Mutations in a nanobody designed against a DDE Tnp4 domain-containing protein

Target, a DDE Tnp4 domain-containing protein from Hexapoda (possibly one domain of it): MHGVVKSTVCRSVNAVLDVIIDHLFQEIVRFPEDCSNLAIDFLRLGGFPFVCGCVDGTLINIDAPRENESHFVDRYGNHSINTLMICGPDMNFFCVNPNWPGATHDARVLRNTIICKRFDEGWRPFPDAVILGDSGYGASDWLIPPVFNNPNNEAERRFNKHHKKTRRLIECAYGILKERFPCLNHLRLQPKKSREGHPRLRRTA

Starting nanobody, numbered sequentially along the chain: QVQLQESGGGLVQAGGSLRLSCAASGSDISNLPMGWYRQAPGKQREFVAISYKGRTLYAGSVKGRFTISRDNAKNTVYLQMNSLEPEDTAVYYCNVYEGPEEYWGQGTQVTVSA

The predicted pose of the binder on its target:
């Protein structure tokens, strides 16, 4: 792609980052130092063992950008940013990546994250940890999508049930986030360079 | 439904070993997550170990000293506890996760004397 396209993408991403920094971060976004309770917390919530997080993308609608508009047209015909998040069992976030235009597929967004590189290299928050994703992600030894599209026995149905129930957390986390910050349903982008001050998103009790 | 019975607790000197057993009845536990928890006096119940389909996970405080294992033919899970310290004194409970439901045993007392 051309240098003009890269410049326009950077401005749009920075604008989304400014909004996310200003409105979304209530806590430090990372895996905890001691992750041994993550697996138990997820198991109690949804029945799927050895989970350390749930991953999904959400499309954040934006105004049509002045340049390279087609890069931001998502599969629904809206202009958006594809934002990838990994959430924990308390609907807290371990990863937030709003760096890609809405036309970008979720699997490609994930593949270009530092977390994906660490997991591919063998790092885990605890041994044998897995992340649950939806069917749009490829399966691997650490990323578990729903694997039984047409389950034929009770074990496969139970897998799907536990997978779906456990992943409901990230759907709820996105919903709560957008309810608290309605601007995330449709961002009005402004061409501004400086928002390096970082209001942390505070978790409300 | 599932009924769990712990055994093997007792009094042991620091540095010693004990092996706890948890026999399950009323359901086959071979493909279910099963774990051990403990509760010291005045403290909340805390995670010790869990086993699921050949995978194990341990709390940091017991890692390297405790080993969870299973005998599926006997429908039983074990906790081998080595290098015991007085801080390991607690009532130890086993549990099983069947879906999001948890079933608990009655607990067995482990007391580690200095």
């Amino acid at each position: 792609m051309h240098g003009v396209v890269k410049s326009t993408v950077c401005r749009s991403v920075n604008a989304v980052l400014d909004v996310i920094i200003d409105h979304l971060f209530q806590e430090i976004v990372r895996f905890p130092e001691d992750c041994s309770n993550l697996a138990i917390d997820f198991l109690r919530l949804g029945g799927f063992p050895f989970v350390c997080g749930c991953v999904d993308g959400t499309l954040i609608n934006i105004d049509a950008p002045r340049e390279n508009e087609s890069h931001f047209v998502d599969r629904y015909g809206n202009h958006s940013i594809n934002t990838l998040m990994i959430c924990g069992p308390d609907m807290n976030f371990f990863c937030v990546n709003p760096n890609w235009p809405g036309a970008t597929h979720d699997a490609r967004v994930l593949r270009n994250t530092i977390i994906c590189k660490r997991f591919d290299e063998g790092w885990r928050p605890f041994p044998d940890a897995v992340i649950l994703g939806d069917s749009g992600y490829g399966a691997s030894d650490w990323l578990i999508p729903p694997v039984f599209n047409n389950p034929n026995n009770e074990a496969e149905r139970r897998f799907n049930k536990h997978h779906k129930k456990t992943r409901r957390l990230i759907e709820c986390a996105y919903g709560i986030l957008k309810e608290r910050f309605p601007c995330l349903n449709h961002l009005r982008l402004q061409p501004k360079k400086s928002r390096e001050g970082h209001p942390r998103l505070r978790r409300t009790a | 439904q599932v009924q769990l019975q712990e055994s093997g607790g007792g009094l042991v000197q620091a540095g010693g070993s004990l092996r706890l057993s948890c026999a399950a009845s009323g359901s086959d536990i071979s493909n279910l997550p099963m774990g051990w928890y403990r509760q010291a006096p005045g403290k909340q119940r805390e995670f010790v170990a869990i086993s699921y389909k050949g995978r194990t996970l341990y709390a940091g405080s017991v890692k390297g000293r405790f080993t969870i294992s299973r005998d599926n033919a006997k429908n039983t899970v074990y906790l081998q506890m080595n290098s015991l310290e007085p801080e390991d004194t607690a009532v130890y409970y086993c549990n099983v996760y069947e879906g999001p439901e948890e079933y608990w045993g009655q607990g067995t007392q482990v007391t580690v004397s200095a």

All structures and changes in binding described here were computed, not measured.

Round 1. P33F made the nanobody much less likely to bind, by the model, than the starting design, which served as the reference. Pro33, in CDR1, had rested against the target's Leu43 and Pro49, whereas the variant could not be placed with confidence. Phenylalanine is also nonpolar, but its ring may have been too large for this space.

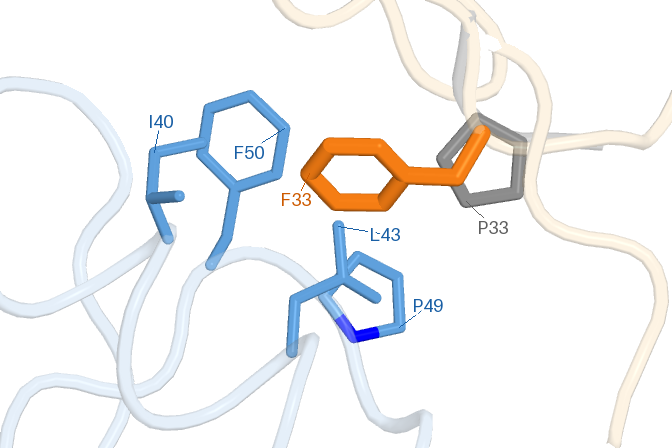
P33F laid onto the earlier design's pose, with the old side chain gray, the new one orange and target residues Ile40, Leu43, Pro49 and Phe50 blue. Only one of the repeated predictions is pictured each time, with dashes for its possible hydrogen bonds; the discussion ignores those that don't recur across predictions.

Round 2. With R55G, predicted binding became far less likely. Arg55, in CDR2, had lain against the target's Phe50 and Asp128, and no reliable complex emerged without it. Arginine suits such neighbors, having a long stem to cover a ring and a positive tip to complement an acid. Glycine offers neither and may also have loosened the loop.

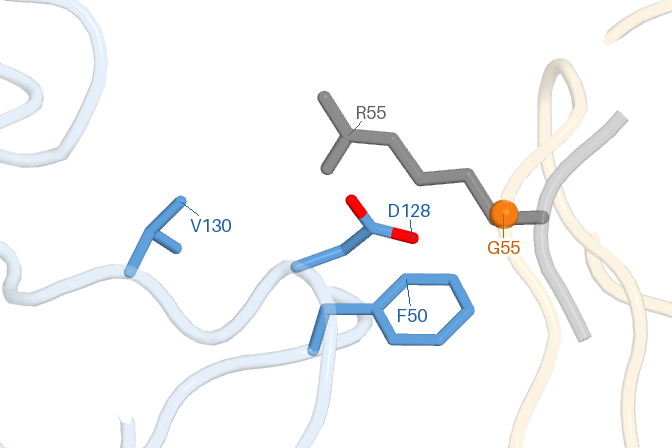
R55G beside target residues Phe50, Asp128 and Val130.

Round 3. The Y52M variant was less likely to bind, by the model. Tyr52 of CDR2 had contacted the target's Pro49 and Phe50, while the position of the methionine variant was uncertain. A flat aromatic side chain probably fitted these two rings better than a flexible one.

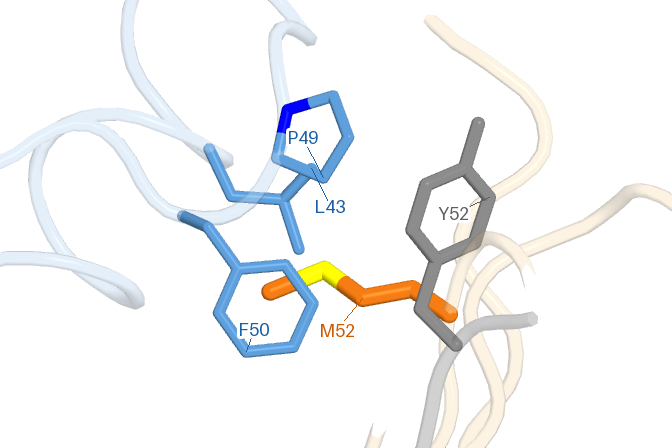
Y52M with the target's Leu43, Pro49 and Phe50.

Round 4. L57H sharply lowered the modelled likelihood of binding. Leu57, also in CDR2, had sat against the target's Phe50 and Phe126. The variant had no dependable binding geometry, perhaps because a polar ring replaced a branched hydrocarbon on a nonpolar patch.

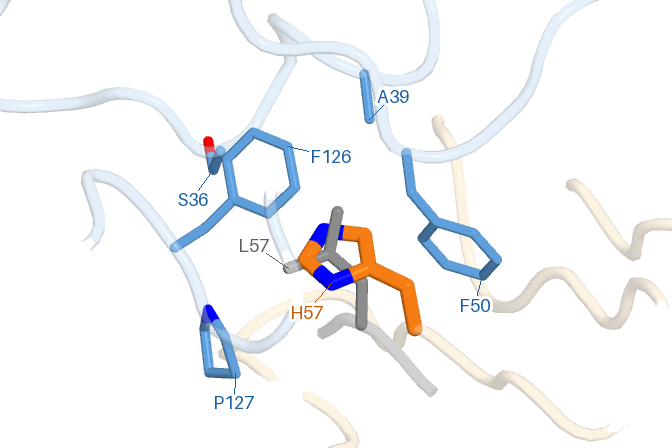
L57H near target residues Ser36, Ala39, Phe50 and Phe126.

Round 5. Y52R left the nanobody much less likely to bind, according to the model. No convincing arrangement replaced the contacts of Tyr52 with the target's Pro49 and Phe50. Like methionine, arginine lacks an aromatic ring, and its charge beside two nonpolar residues may explain the larger loss.

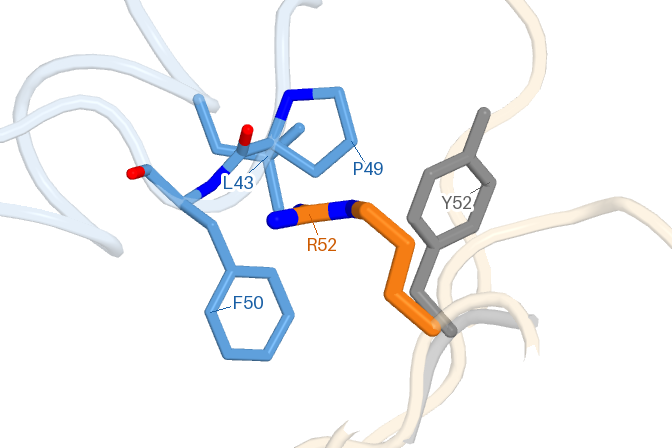
Y52R laid onto the earlier design's pose, with target residues Leu43, Pro49 and Phe50.

Round 6. For L57M, the model judged binding far less likely. Methionine kept the hydrophobic character that Leu57 had presented to the target's Phe50 and Phe126, yet the complex was poorly defined. The compact, branched shape of leucine therefore seemed to matter as well.

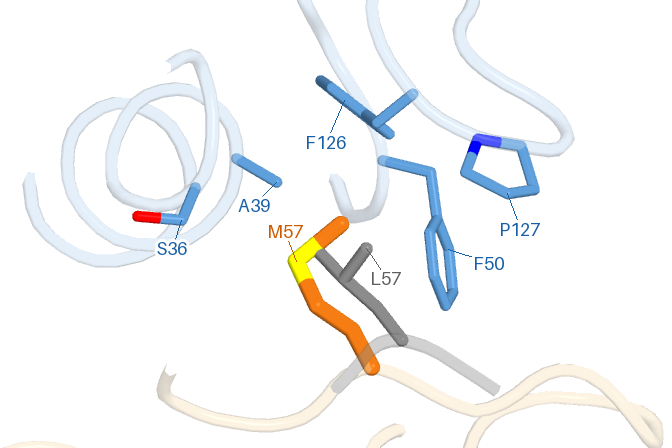
L57M among the target's Ser36, Ala39, Phe50 and Phe126.

Round 7. L57F was much less likely to bind than the reference, by the model. A ring might in principle have stacked with the target's Phe50 and Phe126, where leucine had been, but no trustworthy pose was found. It may have been too broad and rigid for the site. The starting design remained the reference.

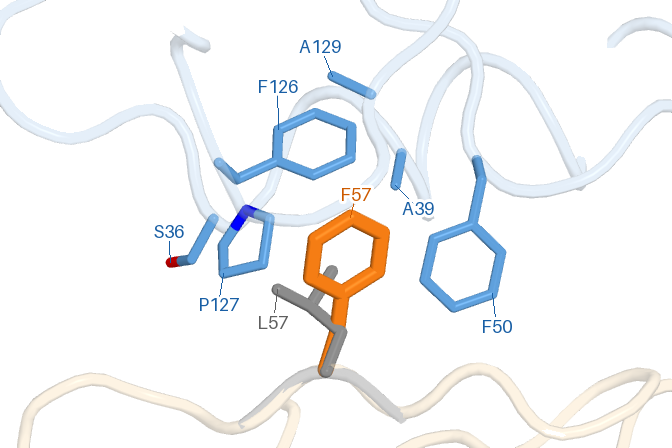
L57F laid onto the earlier design's pose, near target residues Phe50, Phe126 and Ala129.

Round 8. P33V made the nanobody more likely to bind, by the model, and became the new reference. Val33 touched the same target residues as proline, Leu43 and Pro49, so its contacts alone did not explain the gain. Valine is small and nonpolar, and may have fitted where phenylalanine could not while freeing the backbone from proline's constraint.

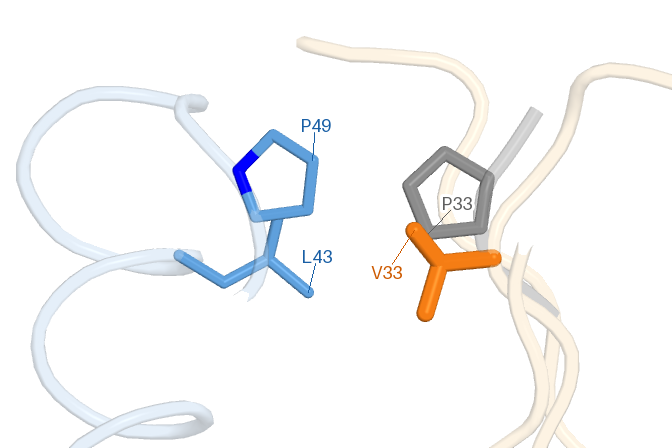
P33V against the target's Leu43 and Pro49.

Round 9. L57M, now combined with Val33, made predicted binding much less likely. In this reference, Leu57 reached the target's Ser36 as well as Phe50 and Phe126. The methionine variant again lacked a credible pose, suggesting that the CDR1 mutation had not relaxed the preference for leucine.

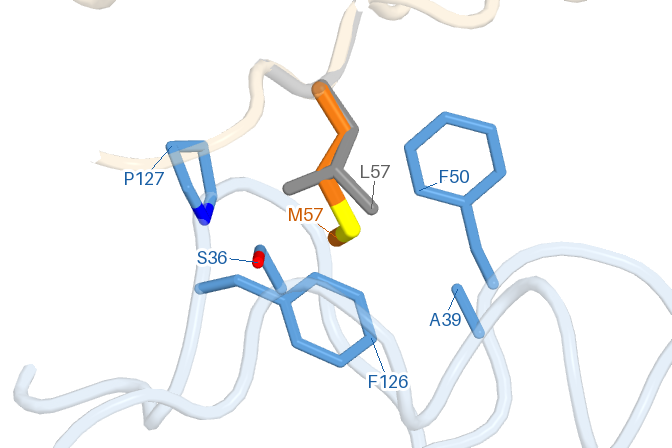
L57M laid onto the earlier design's pose, with target residues Ser36, Phe50 and Phe126.

Round 10. With L57Y, the likelihood of binding fell steeply in the model. The contacts of Leu57 with the target's Ser36, Phe50 and Phe126 gave way to an unresolved interface. Tyrosine's hydroxyl could in principle pair with a serine, but the result, like those for histidine and phenylalanine, suggested that a ring fitted poorly here.

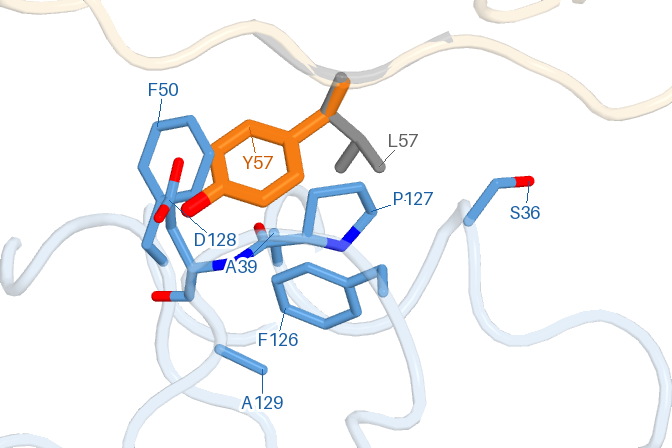
L57Y laid onto the earlier design's pose, near the target's Ser36, Phe50, Phe126 and Asp128.

Round 11. The Y97R variant was far less likely to bind, by the model. Tyr97, in CDR3, had leaned on the target's Leu43, and the arginine variant could not be positioned reliably. A positive charge would be a poor partner for leucine and may have been repelled by the target's adjacent Arg44.

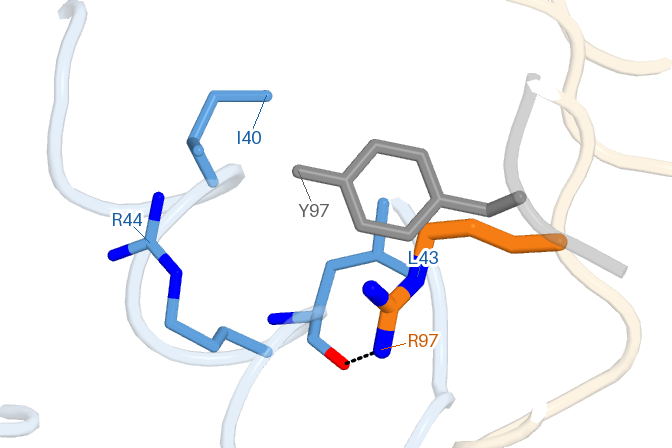
Y97R with target residues Ile40, Leu43 and Arg44.

Round 12. Y97Q left the nanobody about as likely to bind, by the model, and was not carried forward. Gln97 kept the contact that tyrosine had made with the target's Leu43. An aromatic ring thus appeared dispensable, and an uncharged polar group was tolerated where arginine had not been.

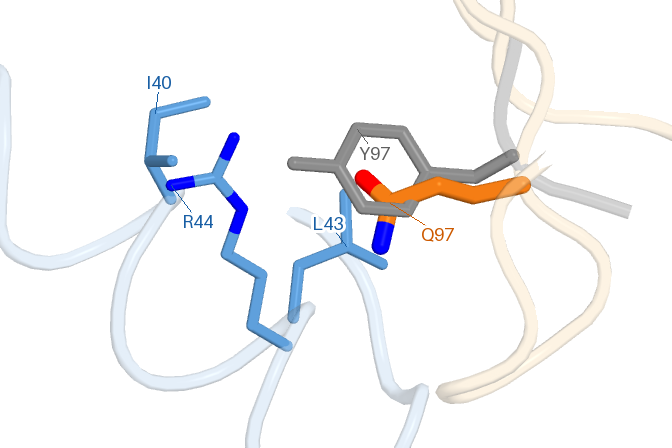
Y97Q beside the target's Ile40, Leu43 and Arg44.

Round 13. T56Y made no appreciable difference to the predicted likelihood of binding, and threonine was retained. Thr56 of CDR2 only grazed the target's Phe50, as did the tyrosine. The position probably lay too near the edge of the interface for the extra bulk to count.

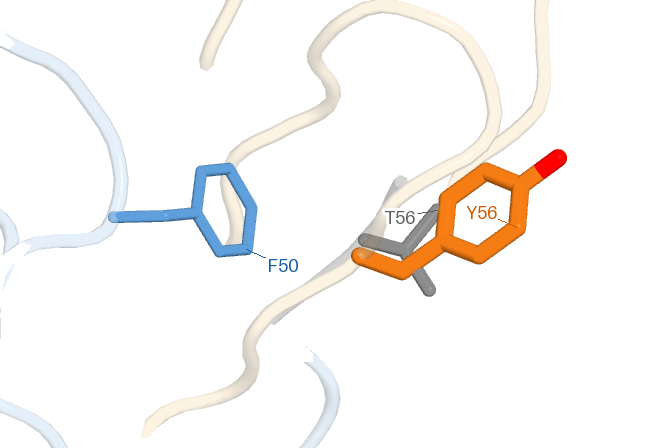
T56Y and the target's Phe50.

Round 14. With Y97H, the nanobody was more likely to bind, by the model, and this variant became the reference. His97 still rested on the target's Leu43, while the nanobody's Pro100 gained contacts with the target's Gly46, Gly47 and Lys165. The compact, mostly neutral imidazole may have let CDR3 settle closer to the target. Smaller size alone was probably not enough, since glutamine had brought no gain.

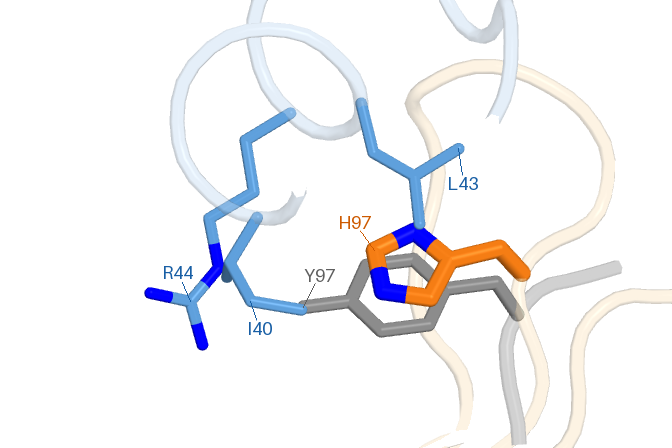
Y97H near target residues Ile40, Leu43 and Arg44.

Round 15. P100T was about as likely to bind as the reference, by the model, and was not kept. Pro100 of CDR3 had touched the target's Gly46, Gly47 and Lys165, and threonine retained all but Gly47. Neither that contact nor the rigidity of proline seemed essential.

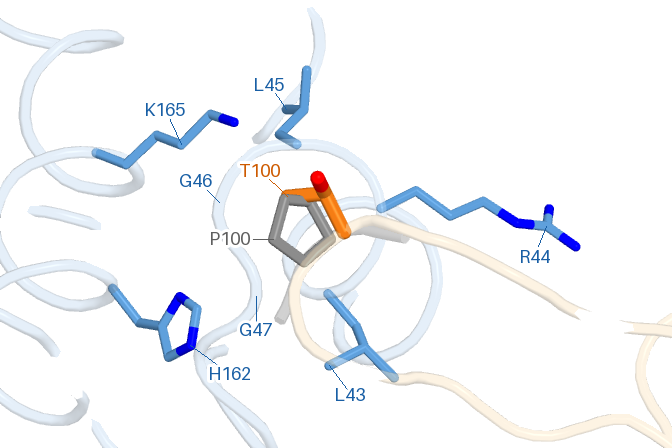
P100T with the target's Gly46, Gly47 and Lys165.

The best design carried P33V/Y97H and was much more likely to bind than the starting nanobody, by the model, although confidence in its interface was only moderate. Its sequence was: QVQLQESGGGLVQAGGSLRLSCAASGSDISNLVMGWYRQAPGKQREFVAISYKGRTLYAGSVKGRFTISRDNAKNTVYLQMNSLEPEDTAVYYCNVHEGPEEYWGQGTQVTVSA

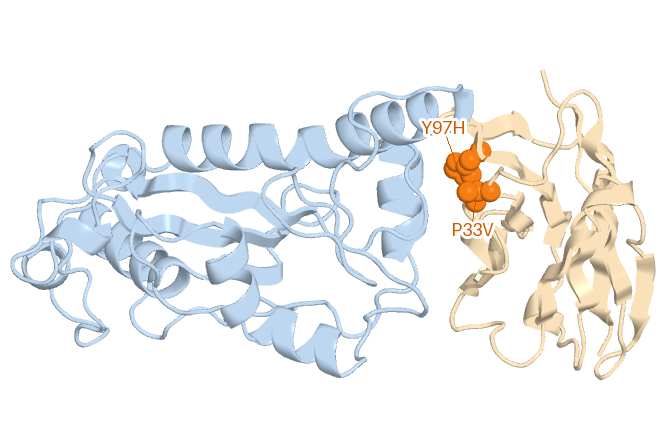
The whole final complex, with the target pale blue, the nanobody pale orange and the side chains that differ from the start as orange spheres.

The predictions favored a binder that covered the target's nonpolar surface at Ile40, Leu43, Pro49, Phe50 and Phe126 with closely fitting side chains. CDR2 was particularly sensitive, preferring aromatic Tyr52 against Pro49 and Phe50, long, basic Arg55 against Phe50 and Asp128, and branched Leu57 against Phe50 and Phe126. The target's Leu43 was best met by small, nonpolar Val33 and compact His97. In the final complex, the nanobody's Tyr37, Phe47 and Ile50 covered the target's Ile40, and its Glu102 formed a salt bridge with Arg44, but these positions were never varied. Binder positions 56 and 100 each tolerated the one substitution tried. The predictions argued against a bulky ring at binder position 33, methionine or arginine at 52, loss of the side chain at 55, a ring or methionine at 57, and arginine at 97.